Editing a minibinder against an Activator of Hsp90 ATPase homologue domain

The target was an Activator of Hsp90 ATPase homologue 1/2-like C-terminal domain-containing protein from Actinomycetes.

Target sequence: MPSTRVRRTLRAPRERVFRALTDPEAIATWRVPSGMAGAVHEYDARVGGRFRVSLTYDSPDRTGKSGAHTDTYHGYFAQIVPNERVVEVLEFETDDPTMRGEMTMSITLRNTDGGTALTAEHSGLPPGVDPVDNELGWNEALDRLALLVENP

Starting sequence of the 68-residue minibinder: DEDAALLAHLAMVAMMLWAMIRGVERRKERRKEEGKESKEEDEKDDRRLRFLRRMLRAAPAMMRELMQ

The two are predicted to dock like this:
Amino acid sequence: MPSTRVRRTLRAPRERVFRALTDPEAIATWRVPSGMAGAVHEYDARVGGRFRVSLTYDSPDRTGKSGAHTDTYHGYFAQIVPNERVVEVLEFETDDPTMRGEMTMSITLRNTDGGTALTAEHSGLPPGVDPVDNELGWNEALDRLALLVENP
Amino acid sequence: DEDAALLAHLAMVAMMLWAMIRGVERRKERRKEEGKESKEEDEKDDRRLRFLRRMLRAAPAMMRELMQ
Repeated sequence: MPSTRVRRTLRAPRERVFRALTDPEAIATWRVPSGMAGAVHEYDARVGGRFRVSLTYDSPDRTGKSGAHTDTYHGYFAQIVPNERVVEVLEFETDDPTMRGEMTMSITLRNTDGGTALTAEHSGLPPGVDPVDNELGWNEALDRLALLVENP
Repeated sequence: DEDAALLAHLAMVAMMLWAMIRGVERRKERRKEEGKESKEEDEKDDRRLRFLRRMLRAAPAMMRELMQ
């Protein structure tokens, strides 16, 4: 199964890095569109807990009419170790077969002399996602995380 | 804690989506730079990008709903 693994040393303690992953303001910096609404059908935030989340938005068709459109994903928490590791399994509910399949995502944080060693792993990549291109994207995402945790 | 796990979930999903979006964008850019543009492949990637961007754009709205 195709996968991406990236590592980053961050000049911040594990607790700060983990808190940045849980900070509502950090999520907001990733751009927030208007006109979308979410619905949480299942959410059980514990190991083995399941989640299923839908995103509803207006989507004009080609004739200019608006209609509701819904995108959904589901999965479960495989592992949660505070300040150290989060592992989730997630699947898109989509008509595009190249974007189907269970993906596993993990973030692992280890103490280092200068801060935190972060390892991100994204496996089970769907056929529509190339592992090498995905790796570059993860490095860019981690560049943004580094800016957040290293520049108070 | 339930709130911390929820926020970690939303952050991981957003980061994953952002990475996947950038990966597809780079693939399109590389095809163009190498003179290997394909209308069929570009249309597939554009559909993937629209889907991924919609999912990413909704993550903060989801957080607001769950925090209430």

All structures and binding changes described here were computed predictions, not experimental observations.

The first variant was Ala4Glu + Ala19Tyr, both in the binder's first helix. Ala4 only grazed the target's Thr22, while Ala19 sat against its Gly137 and Trp138. Relative to the starting design, the pair made a poorer predicted binder, so the start remained the working design. Glu4 found no steady partner, and Tyr19 added the target's Asn134 and a hydrogen bond to its His122. The ring may have crowded a tight spot, though neither edit was tested alone.

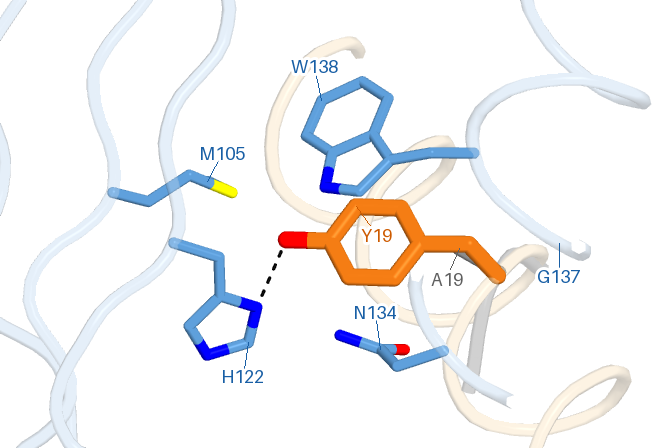
Ala19Tyr, with the old side chain gray, the new one orange, and target residues including His122, Asn134, Gly137 and Trp138 blue. These views use one predicted model apiece and draw its polar contacts as dashes; the discussion ignores those that don't recur across predictions.

Met12Arg changed a first-helix methionine that lay against the target's Val86, Glu88, Met105, Ser106 and Ile107. Grafting it onto the working design improved the modelled grip, and the edit was kept. Arg12 stayed against Val86, Met105 and Ile107 and formed a salt bridge with Glu88. Arginine probably suited this site because its long stem could lie along the greasy residues while its charged tip paired with the acid among them.

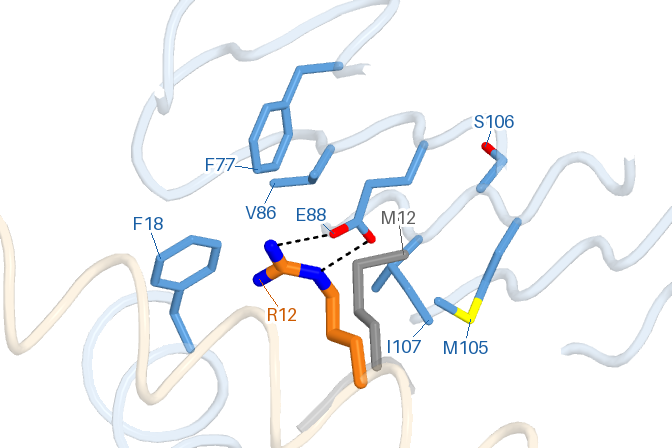
Met12Arg among target residues including Val86, Glu88, Met105 and Ile107.

Next came His9Ile + Arg48Asn. In the first helix, His9 nestled among the target's Tyr43, Phe51 and Tyr73 and hydrogen-bonded to Tyr73 and Glu88. In the second, Arg48 hydrogen-bonded to the target's Thr98 and touched Met99 and Gly128. The binder ended up with worse predicted binding, and both edits were dropped. Asn48 held on to Thr98 and Met99, but Ile9 had no steady contact. The pose shifted, and the binder's Ala5 and Leu6 lost their backbone hydrogen bonds to the target's Tyr43, suggesting that this end of the helix had lost its anchor.

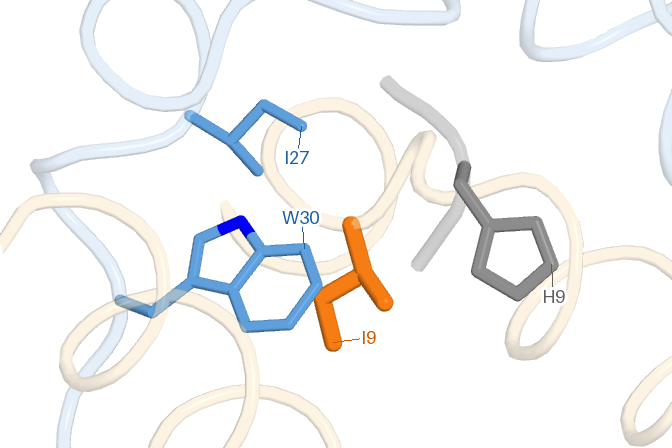
His9Ile, with the old binder laid onto the new pose, beside the target's Ile27 and Trp30.

Arg64Tyr replaced an arginine late in the second helix that rested on the target's Pro24. Compared with the working design, it gave an equivalent predicted binder and was not adopted. Tyr64 merely brushed the target's Ile27, so the lost contact probably contributed little.

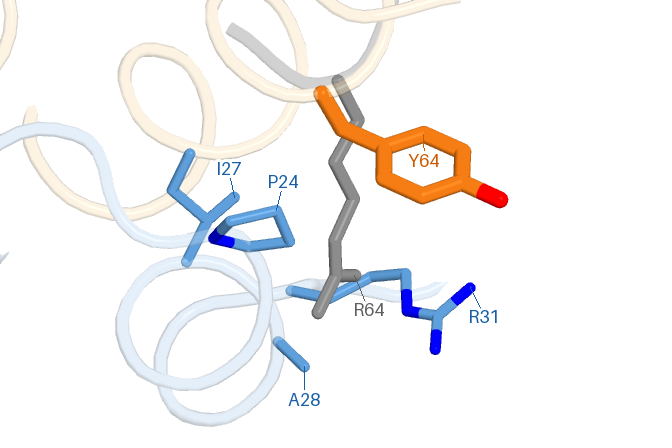
Arg64Tyr near the target's Pro24, Ile27, Ala28 and Arg31.

Ala11Leu enlarged a first-helix residue that touched the target's Leu21. Adding it left the computed grip about the same, and alanine stayed. Leu11 only skimmed the target's Ala20, Ile27 and Trp30, while the binder's Met15 lost its own contact with Leu21. The extra bulk apparently found no pocket to fill.

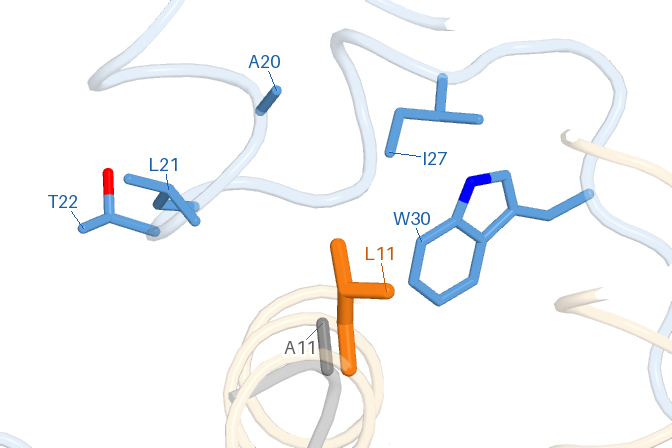
Ala11Leu with the target's Ala20, Leu21, Thr22, Ile27 and Trp30.

Ala58Gly + Met62Phe altered the second helix, where Ala58 touched the target's Leu55 and Met62 lay across its Gly38, Val40 and Val53. The binder was predicted to bind better, and both edits entered the working design. Gly58 scarcely reached Leu55, and Phe62 met the target's Trp30 in this model. Elsewhere, the binder's Leu7, Ala8 and Leu66 picked up the target's Ile27, Thr22 and Leu148, respectively, while other contacts lapsed. The helices may have settled more favorably, but the gain could not be assigned to either edit.

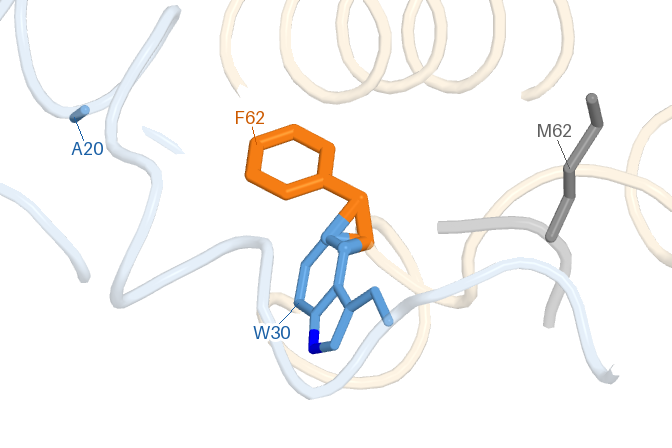
Met62Phe, with the old binder laid onto the new pose, beside the target's Ala20 and Trp30.

His9Val removed the histidine that sat among the target's Tyr43, Phe51 and Tyr73 and hydrogen-bonded to Tyr73 and Glu88. Relative to the working design, this made a far poorer predicted binder, and histidine was retained. Val9 touched the target's Tyr43, Val53 and Tyr73, but its side chain could make no hydrogen bonds. As in the isoleucine variant, the nearby backbone bonds to Tyr43 disappeared. The site seemed to need polar bonding as well as packing, which a branched hydrocarbon could not supply.

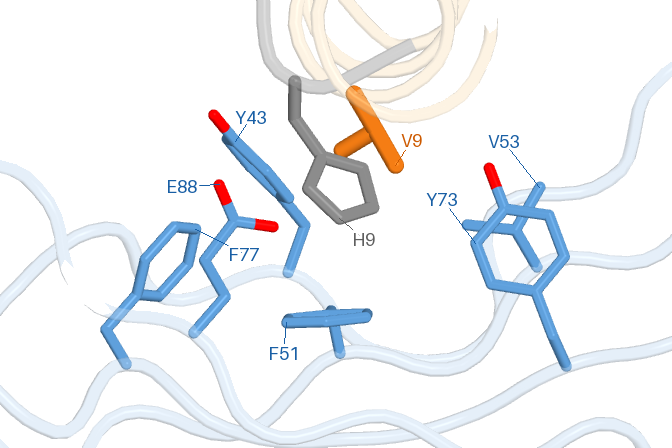
His9Val among target residues including Tyr43, Phe51, Tyr73 and Glu88.

Trp18Tyr swapped a first-helix ring that leaned on the target's Glu140 and Arg144. Grafting it in left the predicted grip essentially unchanged, so the working design stood. Tyr18 kept those neighbors, added the target's Trp30 and Ala141, and hydrogen-bonded to Arg144. Contacts lost near the start of the helix may have offset these additions.

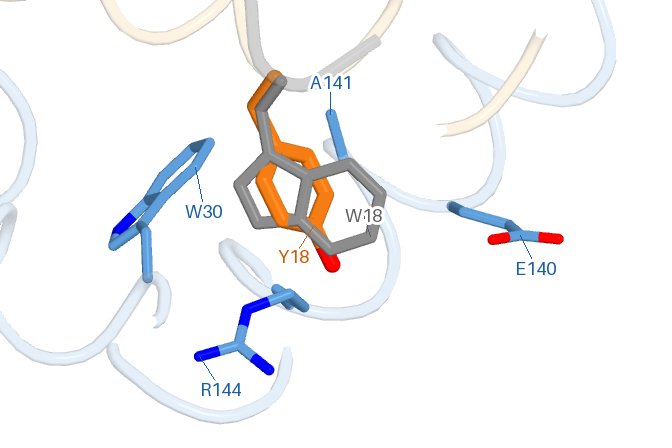
Trp18Tyr with the target's Trp30, Glu140, Ala141 and Arg144.

Glu2Gln removed a charge at the binder's amino end, where Glu2 had only a glancing contact with the target's Tyr43. The binder was expected to bind about as well as before, and the edit was set aside. Gln2 was just as loosely engaged, consistent with a position on the fringe of the interface.

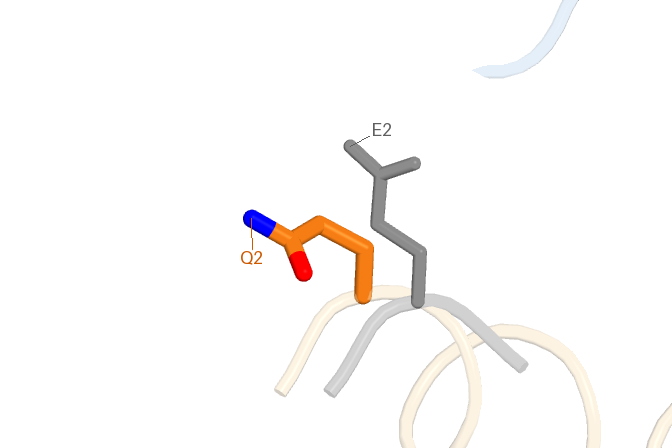
Glu2Gln, with no target residue close enough to be drawn.

In Trp18Tyr + Pro60Leu, the outgoing tryptophan lay on the target's Glu140 and Arg144, and the second-helix proline touched its Trp30. Together the edits made a better predicted binder than the working design, and both were carried forward. Tyr18 again hydrogen-bonded to Arg144, Leu60 covered the target's Trp30 and Val32, and the binder's Phe62 gained the target's Ala37 and Gly38. Since Trp18Tyr alone had been neutral, the gain likely came from Pro60Leu or from the combination. Leucine offers more greasy surface than proline and fits more comfortably within a helix.

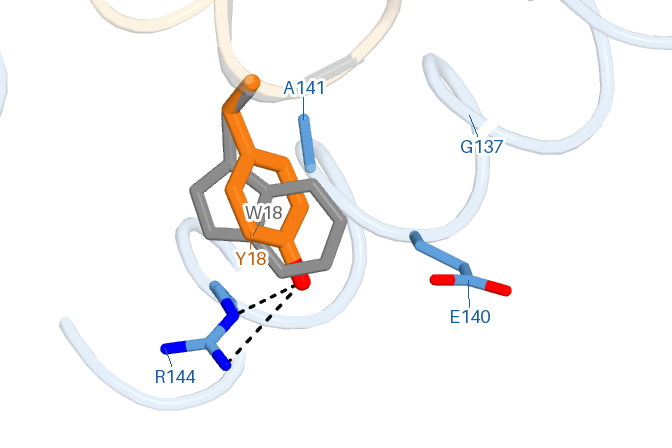
Trp18Tyr beside the target's Gly137, Glu140, Ala141 and Arg144.

Ala4Leu lengthened a first-helix side chain that hardly reached the target's Thr22. Putting it into the working design did little to the modelled grip, and it was not kept. Leu4 still only grazed Thr22, so this position probably lay too far out for size to help.

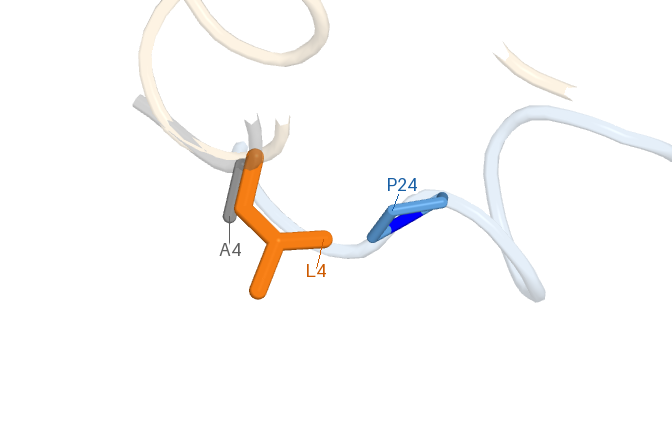
Ala4Leu near the target's Pro24.

Arg22Tyr + Arg57Asp replaced an arginine in each helix. Arg22 formed a salt bridge with the target's Glu140, and Arg57 rested on its Tyr57. Predicted binding ended up about where it had been, and both arginines stayed. Tyr22 spread over the target's Leu136, Gly137 and Glu140, while Asp57 touched its Pro33 and Tyr57. The wider packing may have made up for the missing salt bridge.

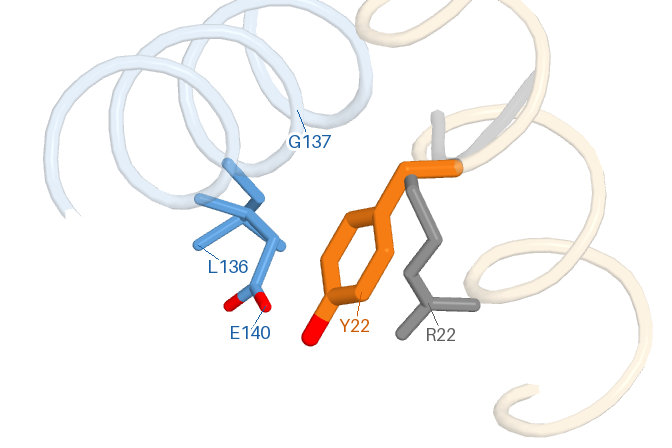
Arg22Tyr with the target's Leu136, Gly137 and Glu140.

Leu60Ile moved the branch point of the side chain covering the target's Trp30 and Val32. The result was computed to be equivalent to the working design, which kept leucine. Ile60 retained only Val32, suggesting that touching Trp30 from this position was dispensable.

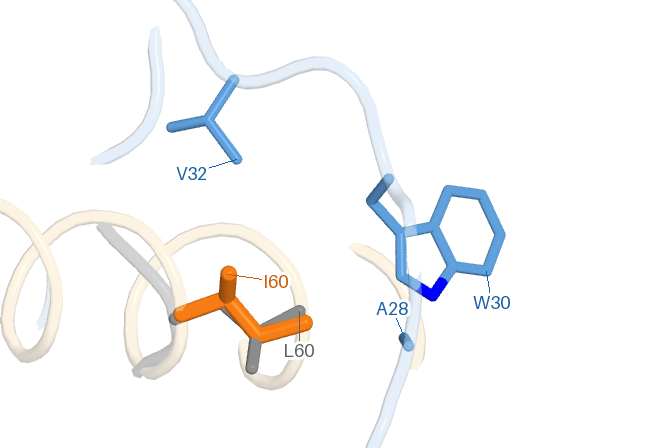
Leu60Ile near the target's Ala28, Trp30 and Val32.

Glu2Gln + Tyr18Trp revisited two first-helix positions. Glu2 brushed the target's Tyr43, while Tyr18 lay on its Glu140, Ala141 and Arg144 and hydrogen-bonded to that arginine. Grafting in the pair left the predicted grip much the same, and neither was adopted. Gln2 remained peripheral, and Trp18 touched the target's Trp30, Ala141 and Arg144 without the hydrogen bond. Either ring seemed to serve, which pointed further toward position 60 as the source of the earlier gain.

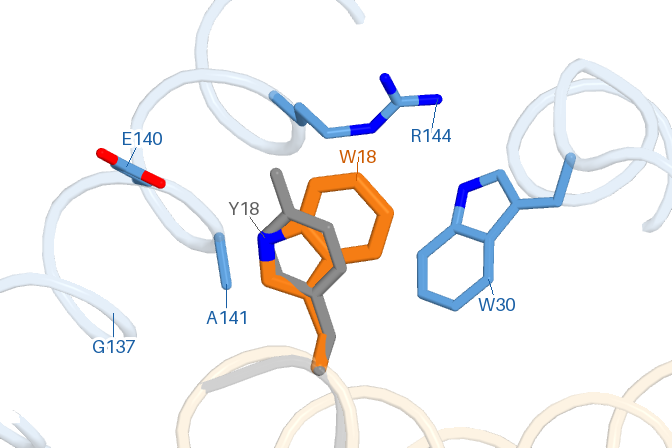
Tyr18Trp with target residues including Trp30, Glu140, Ala141 and Arg144.

Arg12Met + Phe62Met restored two of the starting methionines. Arg12 touched the target's Val86 and paired with Glu88, while Phe62 now covered its Ala37, Gly38, Val40 and Val53. The binder came out worse in the prediction, so the working design held. Met12 touched Val86 and Glu88 without a salt bridge, and Met62 met the target's Gly38, Val53 and Leu55. Losing the charge pair was a plausible cost, given the earlier result for Met12Arg alone, but the share of position 62 remained unknown.

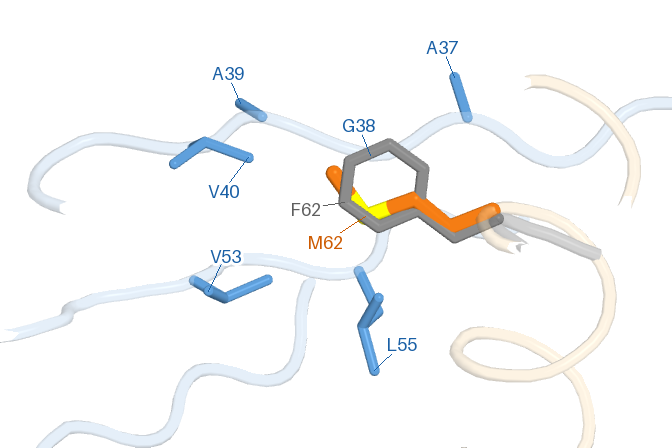
Phe62Met among target residues including Ala37, Gly38, Val40, Val53 and Leu55.

Ala19Phe + Leu52Tyr put a new ring on each helix. Ala19 faced the target's Gly137 and Trp138, and Leu52 touched its Phe92 and Met99. Against the working design, this was a far poorer predicted binder and was discarded. Phe19 met the target's Trp138 and Ala141 but not Gly137, and Tyr52 kept only Phe92. The binder's Met16 also lost Trp138. Both variants with a ring at position 19 had fared badly, suggesting little room against the target helix, though each carried a second edit.

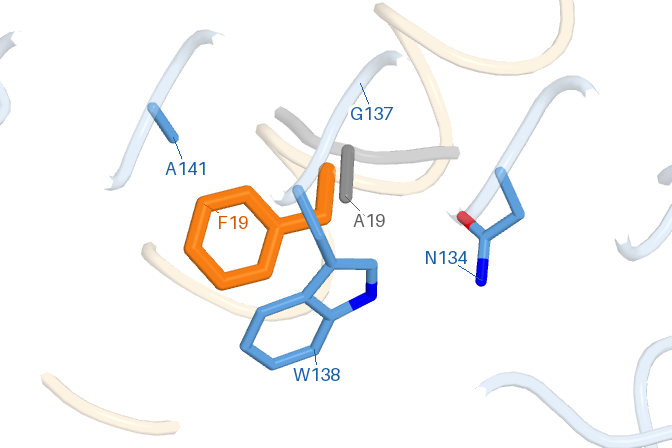
Ala19Phe beside the target's Asn134, Gly137, Trp138 and Ala141.

Glu2Arg + Ala5Gln changed the start of the first helix. Glu2 skimmed the target's Tyr43, while Ala5 rested on that ring and hydrogen-bonded to it through the backbone. Adding the pair left the computed grip about level, and it was not retained. Arg2 settled against Tyr43, and Gln5 kept the bond while reaching the target's Ala45. A bond made by the backbone could presumably tolerate this change of side chain.

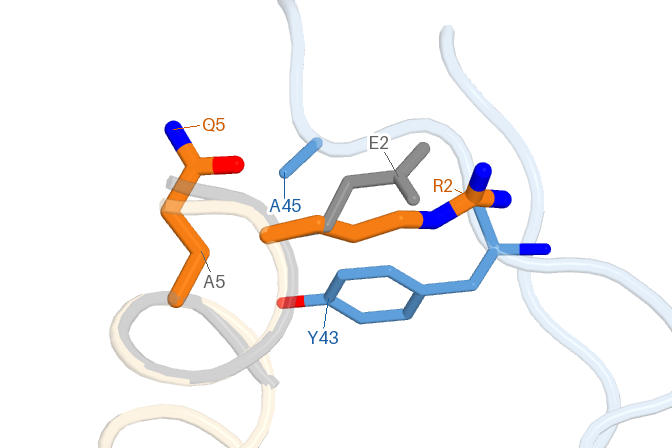
Ala5Gln and Glu2Arg with the target's Tyr43 and Ala45.

Phe51Ala + Arg54Val shortened two second-helix residues. Phe51 lay on the target's Asp71, Phe92 and Thr94, while Arg54 touched its Tyr57 and His69 and formed a salt bridge with Asp71. The binder ended up with far worse predicted binding, and both edits were rejected. Ala51 had no steady partner, Val54 kept only Tyr57, and the binder's Met55 lost the target's Leu55 and Tyr73. Removing aromatic packing and a charge pair together probably undermined this patch, though their separate costs were unresolved.

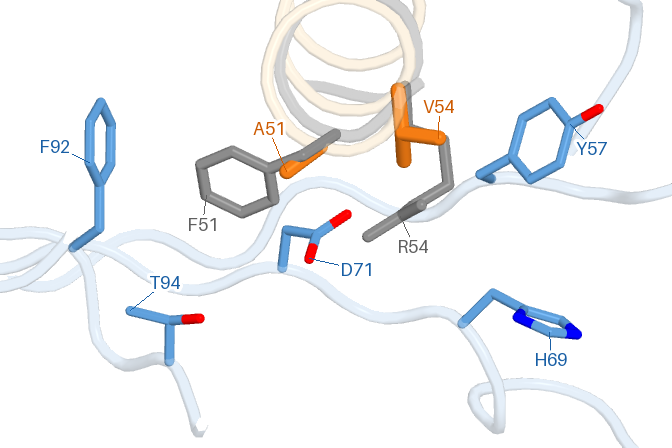
Arg54Val and Phe51Ala with the target's Tyr57, His69, Asp71, Phe92 and Thr94.

Arg26Tyr replaced a first-helix arginine in light contact with the target's Asp133, Leu136 and Glu140. Relative to the working design, it made an equivalent predicted binder and was left out. Tyr26 lay against Leu136 and Glu140 and hydrogen-bonded to the latter. These closer contacts did not explain the flat result.

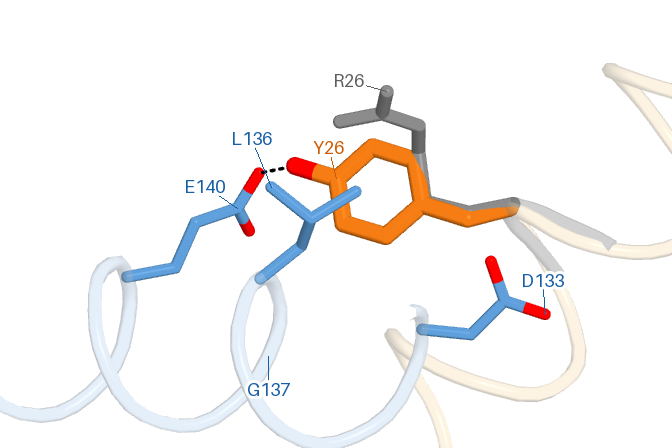
Arg26Tyr near the target's Asp133, Leu136, Gly137 and Glu140.

The best design overall carried Met12Arg + Trp18Tyr + Ala58Gly + Pro60Leu + Met62Phe. It was predicted to bind far better than the start, with a confidently modelled interface.

Final sequence: DEDAALLAHLARVAMMLYAMIRGVERRKERRKEEGKESKEEDEKDDRRLRFLRRMLRGALAFMRELMQ

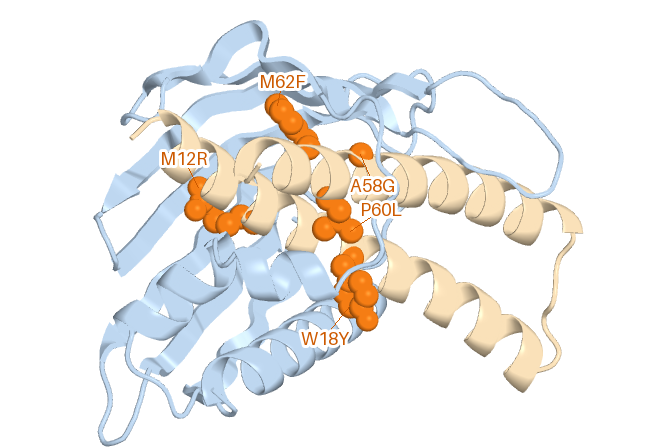
The whole final complex, with the target pale blue, the binder pale orange, and side chains that differ from the start as orange spheres.

On the binder's first helix, the predictions favored polar partners for the target's Glu88: a hydrogen-bonding histidine at position 9 and a long, positively charged arginine at 12. Position 18 accepted tyrosine or tryptophan, while 19 appeared best left small. The binder's Met16, Leu17, Met20, Leu52 and Met55 formed a greasy cluster around the target's Phe92, although most of them were never varied.

On the second helix, the predictions favored keeping aromatic Phe51 and positive Arg54 beside the target's Asp71, placing leucine or isoleucine at 60 against its Val32, and combining Gly58 with Phe62. Much of that evidence came from paired edits. The changes to avoid were branched hydrocarbons at 9, loss of the charge at 12, shortening 51 and 54 together, and probably large rings at 19. Edits at binder positions 2, 5, 11, 22, 26, 57 and 64 made little predicted difference, even when they added contacts.